# Mutating a nanobody against glutaredoxin-1

The surface of glutaredoxin-1 covered by this nanobody centred on a helix bearing lysines, an aspartate and a serine. At one end lay a nonpolar patch of proline, leucine and valine.

Target sequence: MAQEFVTARIKGDKVVVFLKPLCPYCVMAKDVLSKYGFKSGHLEFIDITGRDDMSEIQDYLNKITGERTVPRVFIGKKCVGGGSDVKALDKSGKLEGMLKSIGSLQ

Starting nanobody: QLQLVESGGGLVQAGGSMRLSCAASGTIFGYLMGWHRQAPGKQRELVAKIGFSWAKYDDSVKGRFTISRDNTKNTVYLQMNSLKVEDTAVYYCAADENYGGDADYWGQGTQVTVSS

In silico complex, binder last:
Amino acid sequence: MAQEFVTARIKGDKVVVFLKPLCPYCVMAKDVLSKYGFKSGHLEFIDITGRDDMSEIQDYLNKITGERTVPRVFIGKKCVGGGSDVKALDKSGKLEGMLKSIGSLQ
Amino acid sequence: QLQLVESGGGLVQAGGSMRLSCAASGTIFGYLMGWHRQAPGKQRELVAKIGFSWAKYDDSVKGRFTISRDNTKNTVYLQMNSLKVEDTAVYYCAADENYGGDADYWGQGTQVTVSS
């Protein structure tokens, strides 16, 4: 259930973020990523708030990434971390290149 | 349930300036905030939107309009300079929780009329 939910959404050509929309680090991730011009459907924010299986989703994310916390940010099939990690990638100038390399930007 | 109330609209001469305000009934933290406008007989269009670290503008208003936000006052502003008759419209404040492109909450609008 939780594994299928997570794995079905991670794709090599898109950015997927598992989040709770108003959590401060989740807002940071949304803000950083949303300034880029993504192809339609290639940036997806997955709100897990209030789901019956929310804890199981976070447990599975912990299993595959080493962290249970949100946001969990996937660029293609690779987890790059949380909100502070994606902000650091952006500030260092690496983020745009990573987004282009998976074919996610217009 | 977030309520948005626009103010500051009215009549202005072409070339003039006007500042719109949008007061929210609660926190705007975590929302993508924006201004849209609808001229008579036309579809509503995006004017400007603002996240925490960035703002984007429609090409027709770049360099003339500035969007800003004050999260402590839960207020969004649109500073409009060098106004043109073509800017005449009802201006709507909008809030988008999920950054999905479709706003979740809309104000009632404020009329801006630019006379030649």
């Amino acid at each position: 259930m939780a594994q299928e939910f997570v794995t079905a959404r991670i794709k090599g050509d898109k950015v997927v973020v598992f989040l709770k929309p108003l959590c401060p680090y989740c807002v940071m991730a949304k803000d950083v990523l949303s300034k880029y011009g993504f192809k339609s459907g290639h940036l997806e924010f997955i709100d897990i708030t209030g789901r019956d299986d929310m804890s199981e989703i976070q447990d599975y994310l912990n299993k595959i990434t080493g962290e249970r916390t949100v946001p969990r940010v996937f660029i293609g099939k690779k987890c790059v971390g949380g909100g502070s990690d994606v902000k650091a990638l952006d500030k260092s100038g690496k983020l745009e290149g990573m987004l282009k390399s998976i074919g996610s930007l217009q | 349930q977030l309520q948005l109330v626009e103010s500051g609209g009215g009549l202005v001469q072409a070339g003039g300036s006007m500042r719109l305000s949008c007061a929210a009934s609660g926190t705007i933290f975590g929302y993508l905030m924006g201004w849209h406008r609808q001229a008579p007989g036309k579809q509503r269009e995006l004017v400007a939107k603002i996240g925490f670290s960035w703002a984007k503008y429609d090409d027709s208003v770049k360099g003339r309009f500035t969007i800003s936000r004050d999260n402590t006052k839960n207020t969004v502003y649109l500073q409009m300079n060098s106004l043109k008759v073509e800017d005449t419209a009802v201006y709507y404040c909008a809030a988008d929780e999920n950054y999905g492109g479709d706003a979740d909450y809309w104000g009632q609008g404020t009329q801006v009329t630019v006379s030649s």

Nothing here was measured: the structures were predicted, and every binding outcome was inferred from them. Residues are numbered sequentially along each chain, not by an antibody scheme. Each candidate carried mutations in the nanobody and was compared with its parent, the best design at that point.

## Leucine in place of Glu97, proline in place of Ala103

In the binder's CDR3 loop, Glu97 rested against target Pro21 and made a backbone hydrogen bond to Lys30, while Ala103 had no lasting contact. The candidate was predicted to bind much more tightly and became the parent.

Leu97 kept both interactions and also reached target Leu22; Pro103 stayed off the target. Leucine plausibly suited the nonpolar patch better than a carboxylate, though proline may also have helped by stiffening the loop.

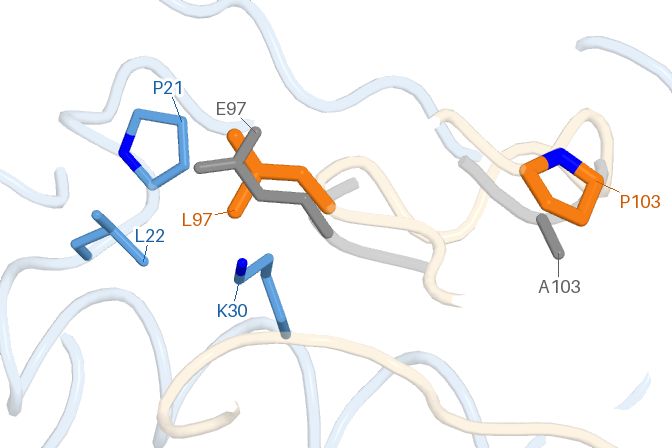
Leucine in place of Glu97 and proline in place of Ala103, with old side chains gray, new ones orange, and target Pro21, Leu22 and Lys30 blue. Each close-up shows one of several predicted models, with close polar atoms joined by dashes; the text follows the consensus of the predictions, so the two can differ.

## Aspartate in place of both Leu97 and Asn98

Leu97 covered target Pro21 and Leu22, while Asn98 only grazed Pro21 and Phe45. Predicted affinity was far lower. The complex could not be modelled reliably, but two carboxylates would probably be costly to strip of water beside a nonpolar patch.

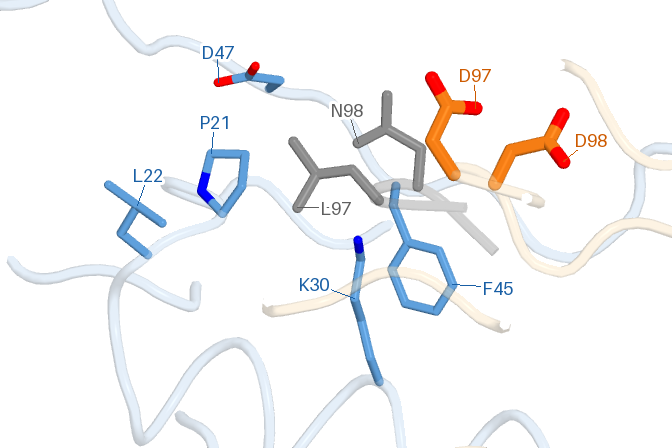
Aspartates in place of Leu97 and Asn98, with target Pro21, Leu22 and Phe45.

## Glutamine in place of Gly30, isoleucine in place of Tyr99

The backbone of Gly30, in CDR1, hydrogen-bonded to target Lys30, and Tyr99, in CDR3, lay across target Lys30, Ser34 and Phe45. This candidate was predicted to bind much more weakly. Its placement was uncertain, and either crowding at position 30 or losing the ring could have been responsible.

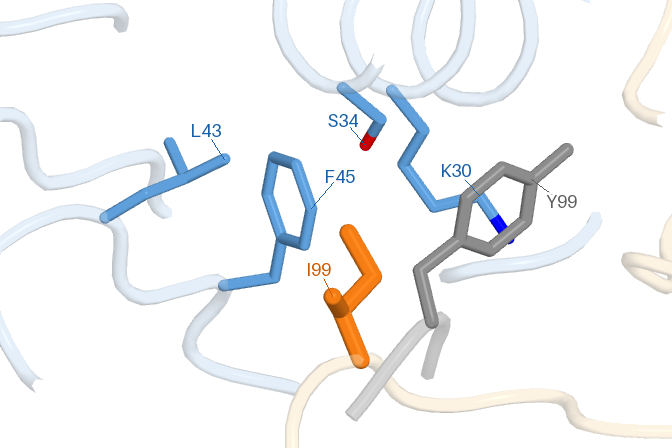
Isoleucine in place of Tyr99, overlaid on the parent's pose, with target Lys30, Ser34 and Phe45.

## Arginine in place of Tyr99

Here only the ring lying on target Lys30, Ser34 and Phe45 was replaced. Predicted affinity fell steeply, and no dependable pose emerged. An aromatic face can sit comfortably against lysine, whereas arginine probably brought like charges together.

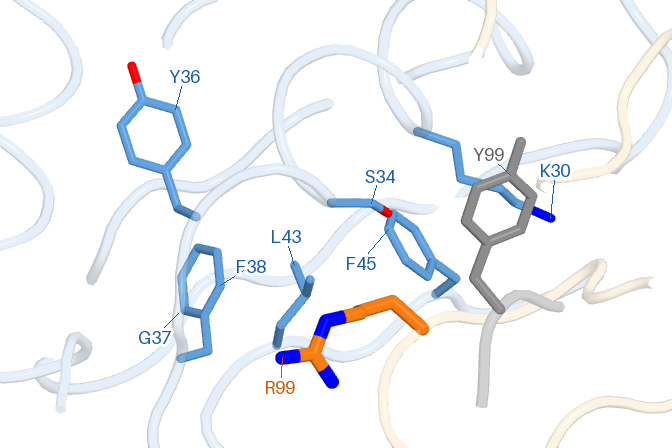
Arginine in place of Tyr99, with target Lys30, Ser34 and Phe45.

## Tyrosine in place of Gly30, leucine in place of Tyr99

Both original residues met target Lys30, one by its backbone and the other by packing. Binding was predicted to be far weaker. With no trustworthy structure the cause remained open, but a new ring in CDR1 evidently did not compensate for removing one from CDR3.

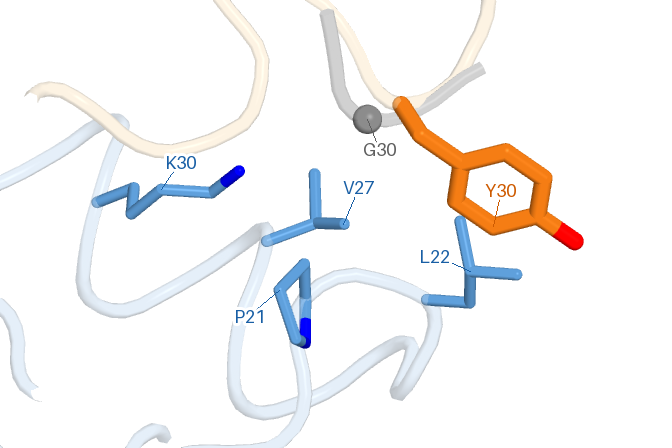
Tyrosine in place of Gly30, with target Leu22, Val27 and Lys30.

## Isoleucine in place of both Phe29 and Gly30

In CDR1, Phe29 sat on target Pro24 and Val27, beside Gly30's bond to target Lys30. The pair gave much lower predicted affinity.

Ile29 only brushed Val27. Ile30 lay against target Leu22 and Val27 but lacked the hydrogen bond, and binder Leu97 lost touch with Leu22. The new packing seemed to come at the expense of existing interactions.

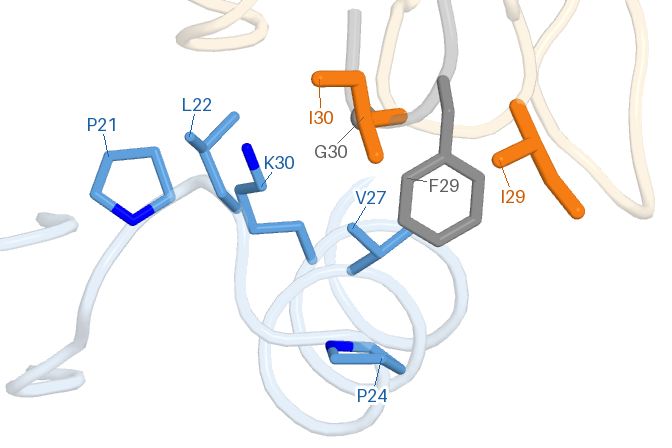
Isoleucines in place of Phe29 and Gly30, with target Leu22, Pro24, Val27 and Lys30.

## Aspartate in place of Gly30, lysine in place of Ser53

Gly30 bonded to target Lys30, while Ser53, in CDR2, hydrogen-bonded to target Asp31 through both backbone and side chain. The candidate was predicted to bind far more weakly and could not be placed with confidence. Each new charge complemented the old residue's partner, so fit may have mattered more than charge pairing.

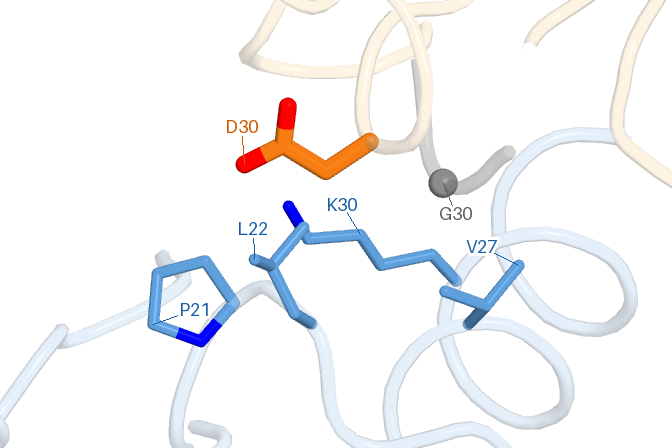
Aspartate in place of Gly30, with target Leu22, Val27 and Lys30.

## Threonine in place of Lys56, aspartate in place of Asn98

Lys56, in CDR2, lay along target Lys35 and hydrogen-bonded to its backbone; Asn98 skimmed target Pro21 and Phe45. Predicted affinity was much lower.

Thr56 made no persistent contact, and Asp98 just reached Phe45. Threonine was probably too short to span the gap, although the added negative charge may have contributed.

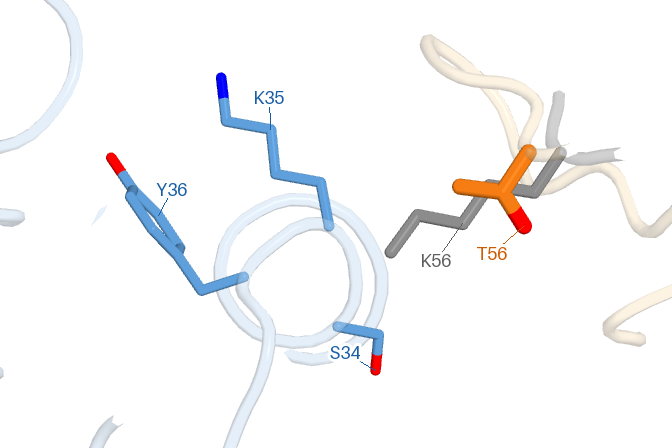
Threonine in place of Lys56, with target Ser34, Lys35 and Tyr36.

## Leucine in place of Tyr99

The parent's tyrosine spanned target Lys30, Ser34 and Phe45. With this single mutation, the nanobody was predicted to bind much more weakly. Leu99 retained Lys30 and Phe45 but lost Ser34, suggesting that hydrophobicity could not replace a ring's reach and flat face.

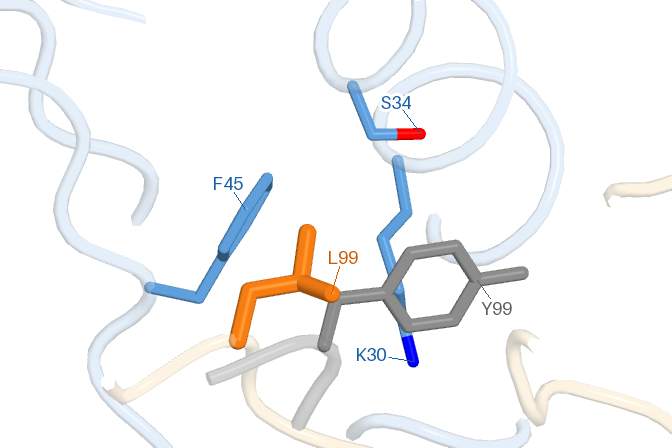
Leucine in place of Tyr99, with target Lys30, Ser34 and Phe45.

## Threonine in place of Ser53

Ser53 held target Asp31 by its backbone and hydroxyl. Predicted affinity was essentially unchanged, and the parent was retained. Threonine made the same hydrogen bonds, its extra methyl group apparently mattering little.

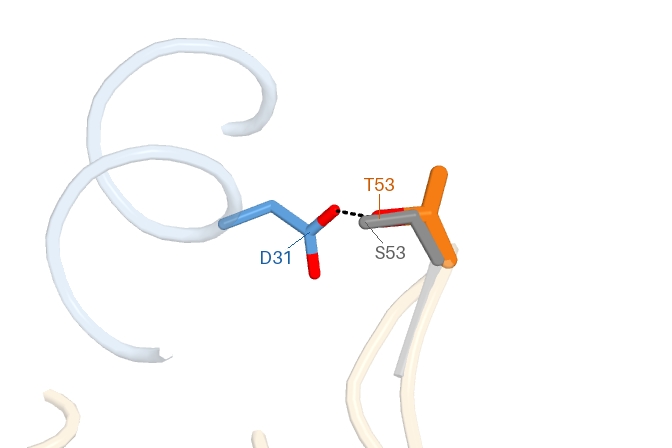
Threonine in place of Ser53, with target Asp31.

## Glycine in place of Leu32, aspartate in place of Leu97

Leu32, in CDR1, had no stable contact, whereas Leu97 covered target Pro21 and Leu22. Much weaker binding was predicted, without a reliable pose. Aspartate again seemed ill suited to the nonpolar patch, and glycine may have loosened the binder's own structure.

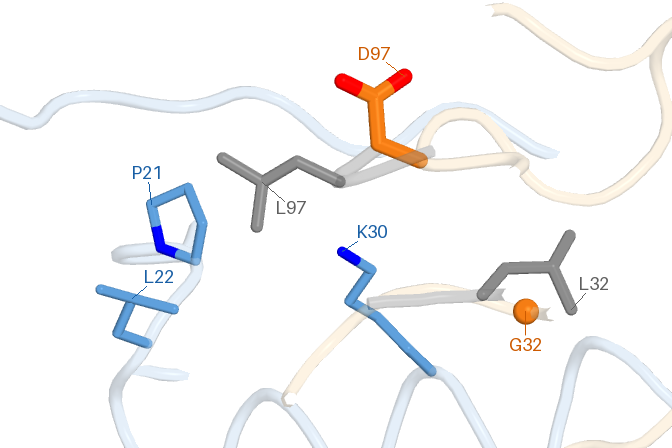
Glycine in place of Leu32 and aspartate in place of Leu97, with target Pro21, Leu22 and Lys30.

## Tyrosine in place of Phe52, glutamate in place of Leu97

Phe52, in CDR2, pressed against target Val27 and Asp31, with a backbone hydrogen bond to the latter; Leu97 occupied the nonpolar patch. Predicted affinity dropped sharply, and the binding geometry was unresolved. Restoring the starting charge at position 97 was a plausible cause, though this pair could not establish it.

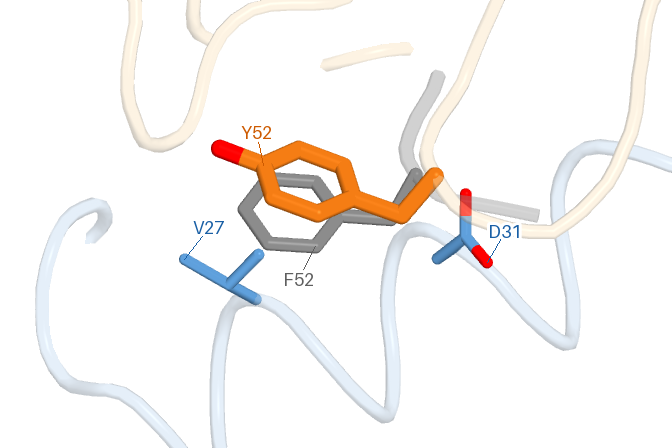
Tyrosine in place of Phe52, with target Val27 and Asp31.

## Tyrosine in place of Phe52, threonine in place of Ser53

Both original residues hydrogen-bonded to target Asp31, and Phe52 also touched Val27. This candidate was predicted to bind more tightly and became the parent.

The contacts stayed the same and did not explain the gain. Since threonine alone had been neutral, tyrosine was the likely contributor, by itself or together with Thr53.

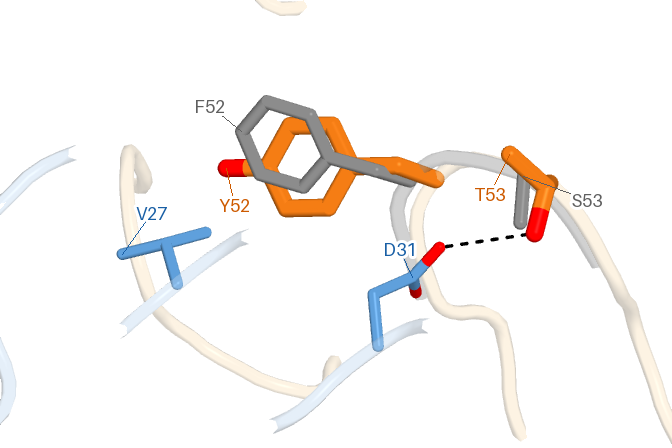
Tyrosine in place of Phe52 and threonine in place of Ser53, with target Val27 and Asp31.

## Leucine in place of both Asn98 and Tyr99

Asn98 lightly touched target Pro21, Phe45 and Asp47, while Tyr99 covered Lys30, Ser34 and Phe45. Predicted affinity was lower.

Leu98 settled against Pro21 and Asp47, but Leu99 kept only Phe45, and Leu97 lost target Leu22. The added contacts apparently did not repay those losses.

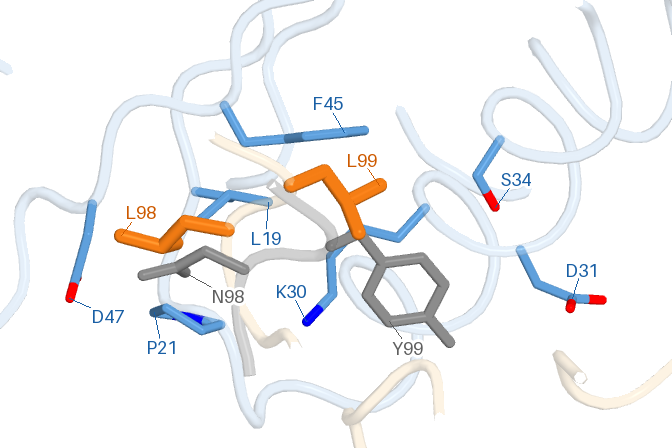
Leucines in place of Asn98 and Tyr99, with target Pro21, Lys30, Phe45 and Asp47.

## Aspartate in place of Gly30, valine in place of Tyr52

Gly30 bonded to target Lys30, and Tyr52 rested on target Val27 and Asp31. The candidate was predicted to bind far more weakly and yielded no convincing pose. Every replacement of Gly30 had accompanied a large loss, suggesting limited room there, though none was tested alone.

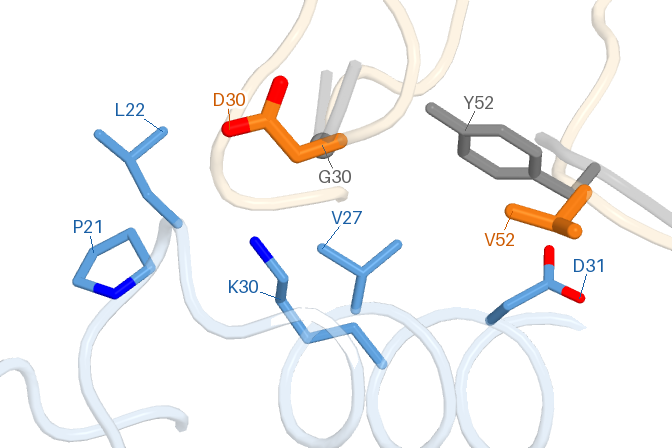
Aspartate in place of Gly30 and valine in place of Tyr52, with target Val27, Lys30 and Asp31.

## Asparagine in place of Tyr52, glutamine in place of Leu97

Tyr52 lay on target Val27 and Asp31, and Leu97 on target Pro21 and Leu22. Weaker binding was predicted.

Both backbone hydrogen bonds survived, but Asn52 lost the ring's packing and Gln97 lost Leu22. The polar amides probably offered too little nonpolar surface.

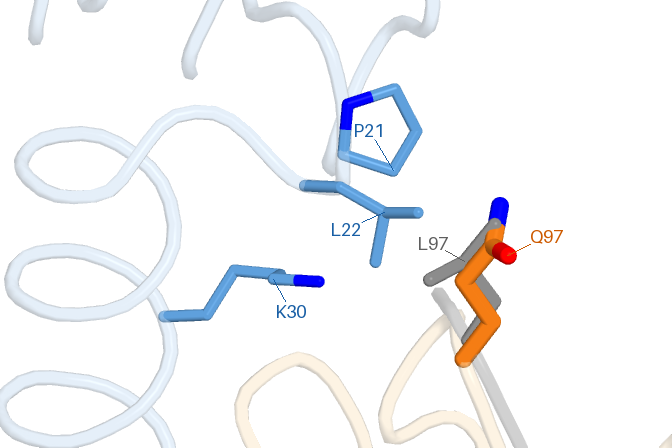
Glutamine in place of Leu97, with target Pro21, Leu22 and Lys30.

## Phenylalanine in place of Tyr99

This mutation removed the hydroxyl from the ring contacting target Lys30, Ser34 and Phe45. Predicted affinity was higher, and the candidate became the parent.

Phe99 kept Lys30 and Ser34 and exchanged Phe45 for target Asp31. Without the hydroxyl, the ring may have sat more snugly on the helix.

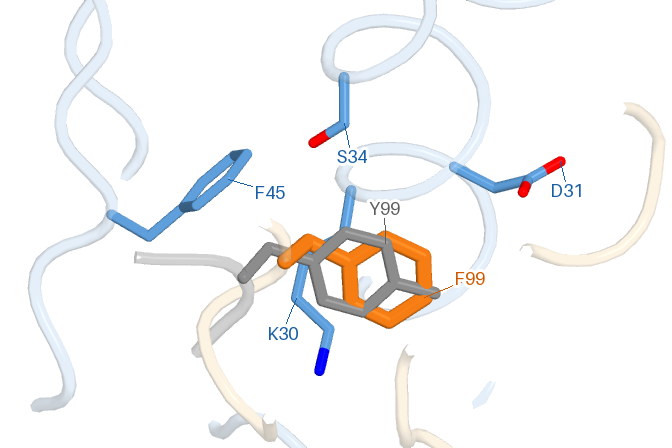
Phenylalanine in place of Tyr99, with target Lys30, Asp31, Ser34 and Phe45.

## Alanine in place of Thr53

Thr53 hydrogen-bonded to target Asp31 through backbone and side chain. Predicted affinity stayed about level, so the parent was kept. Ala53 preserved only the backbone bond, implying that the hydroxyl added little, perhaps because water could replace it.

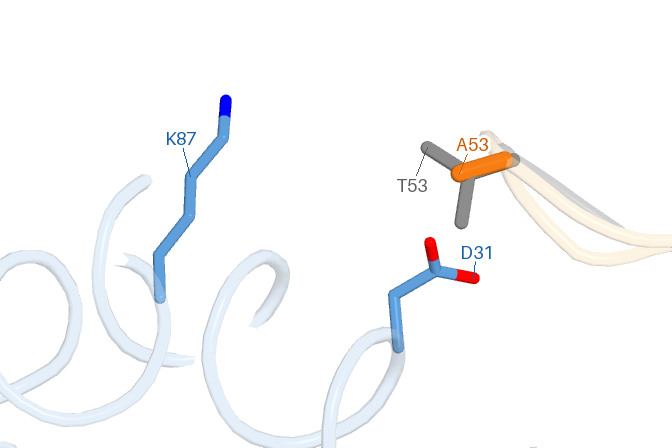
Alanine in place of Thr53, with target Asp31 and Lys87.

## Valine in place of Phe29, methionine in place of Phe99

Phe29 covered target Pro24 and Val27, and Phe99 covered target Lys30, Asp31 and Ser34. The candidate was predicted to bind much more weakly. No reliable arrangement was found; losing either flat ring could have undermined the fit.

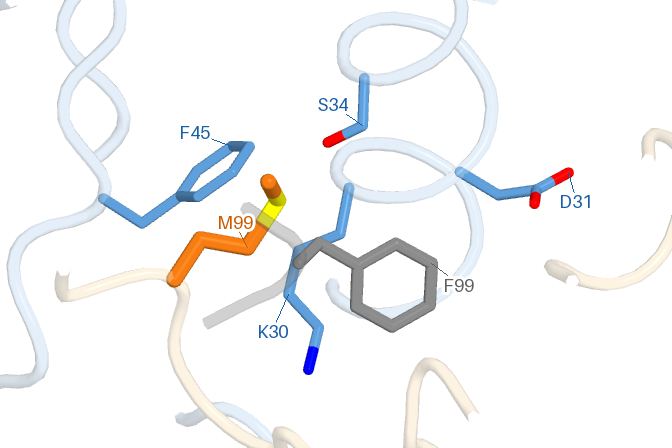
Methionine in place of Phe99, overlaid on the parent's pose, with target Lys30, Asp31 and Ser34.

## The resulting design

The best design carried Tyr52, Thr53, Leu97, Phe99 and Pro103. Its interface was modelled with confidence, and it was predicted to bind much more tightly than the starting nanobody.

Final sequence: QLQLVESGGGLVQAGGSMRLSCAASGTIFGYLMGWHRQAPGKQRELVAKIGYTWAKYDDSVKGRFTISRDNTKNTVYLQMNSLKVEDTAVYYCAADLNFGGDPDYWGQGTQVTVSS

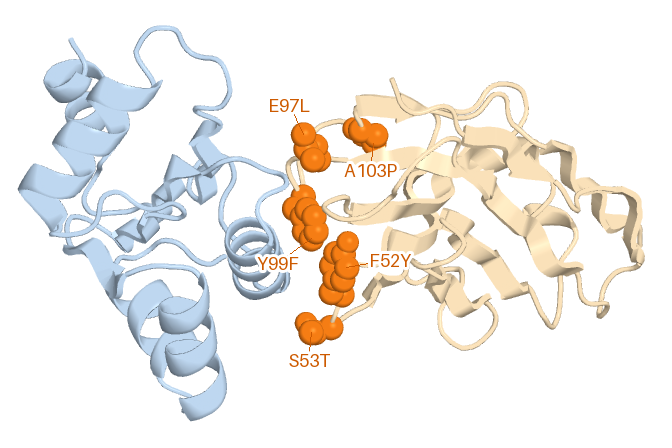
The whole final complex, with the target pale blue, the binder pale orange and the mutated side chains as orange spheres.

## What this target wanted from a binder

The predictions favored leucine at binder position 97, against target Pro21 and Leu22, and aromatic rings along the helix. The evidence was clearest at position 99, where phenylalanine surpassed tyrosine. Support for Leu97, Tyr52 and Phe29 came from paired mutations.

The favored designs also kept Gly30 beside target Lys30 and the long Lys56 reaching target Lys35. Binder Trp54 hydrogen-bonded to target Asp31 and lay against Ser34 and Lys35, but was never varied. Position 53 accepted serine, threonine or alanine, all preserving the backbone bond to Asp31.

The predictions disfavored nonaromatic residues at position 99. Within paired mutations, they also disfavored acidic or polar residues at 97, aspartate at 98, added bulk at 30, a shortened side chain at 56, and loss of the rings at 29 and 52.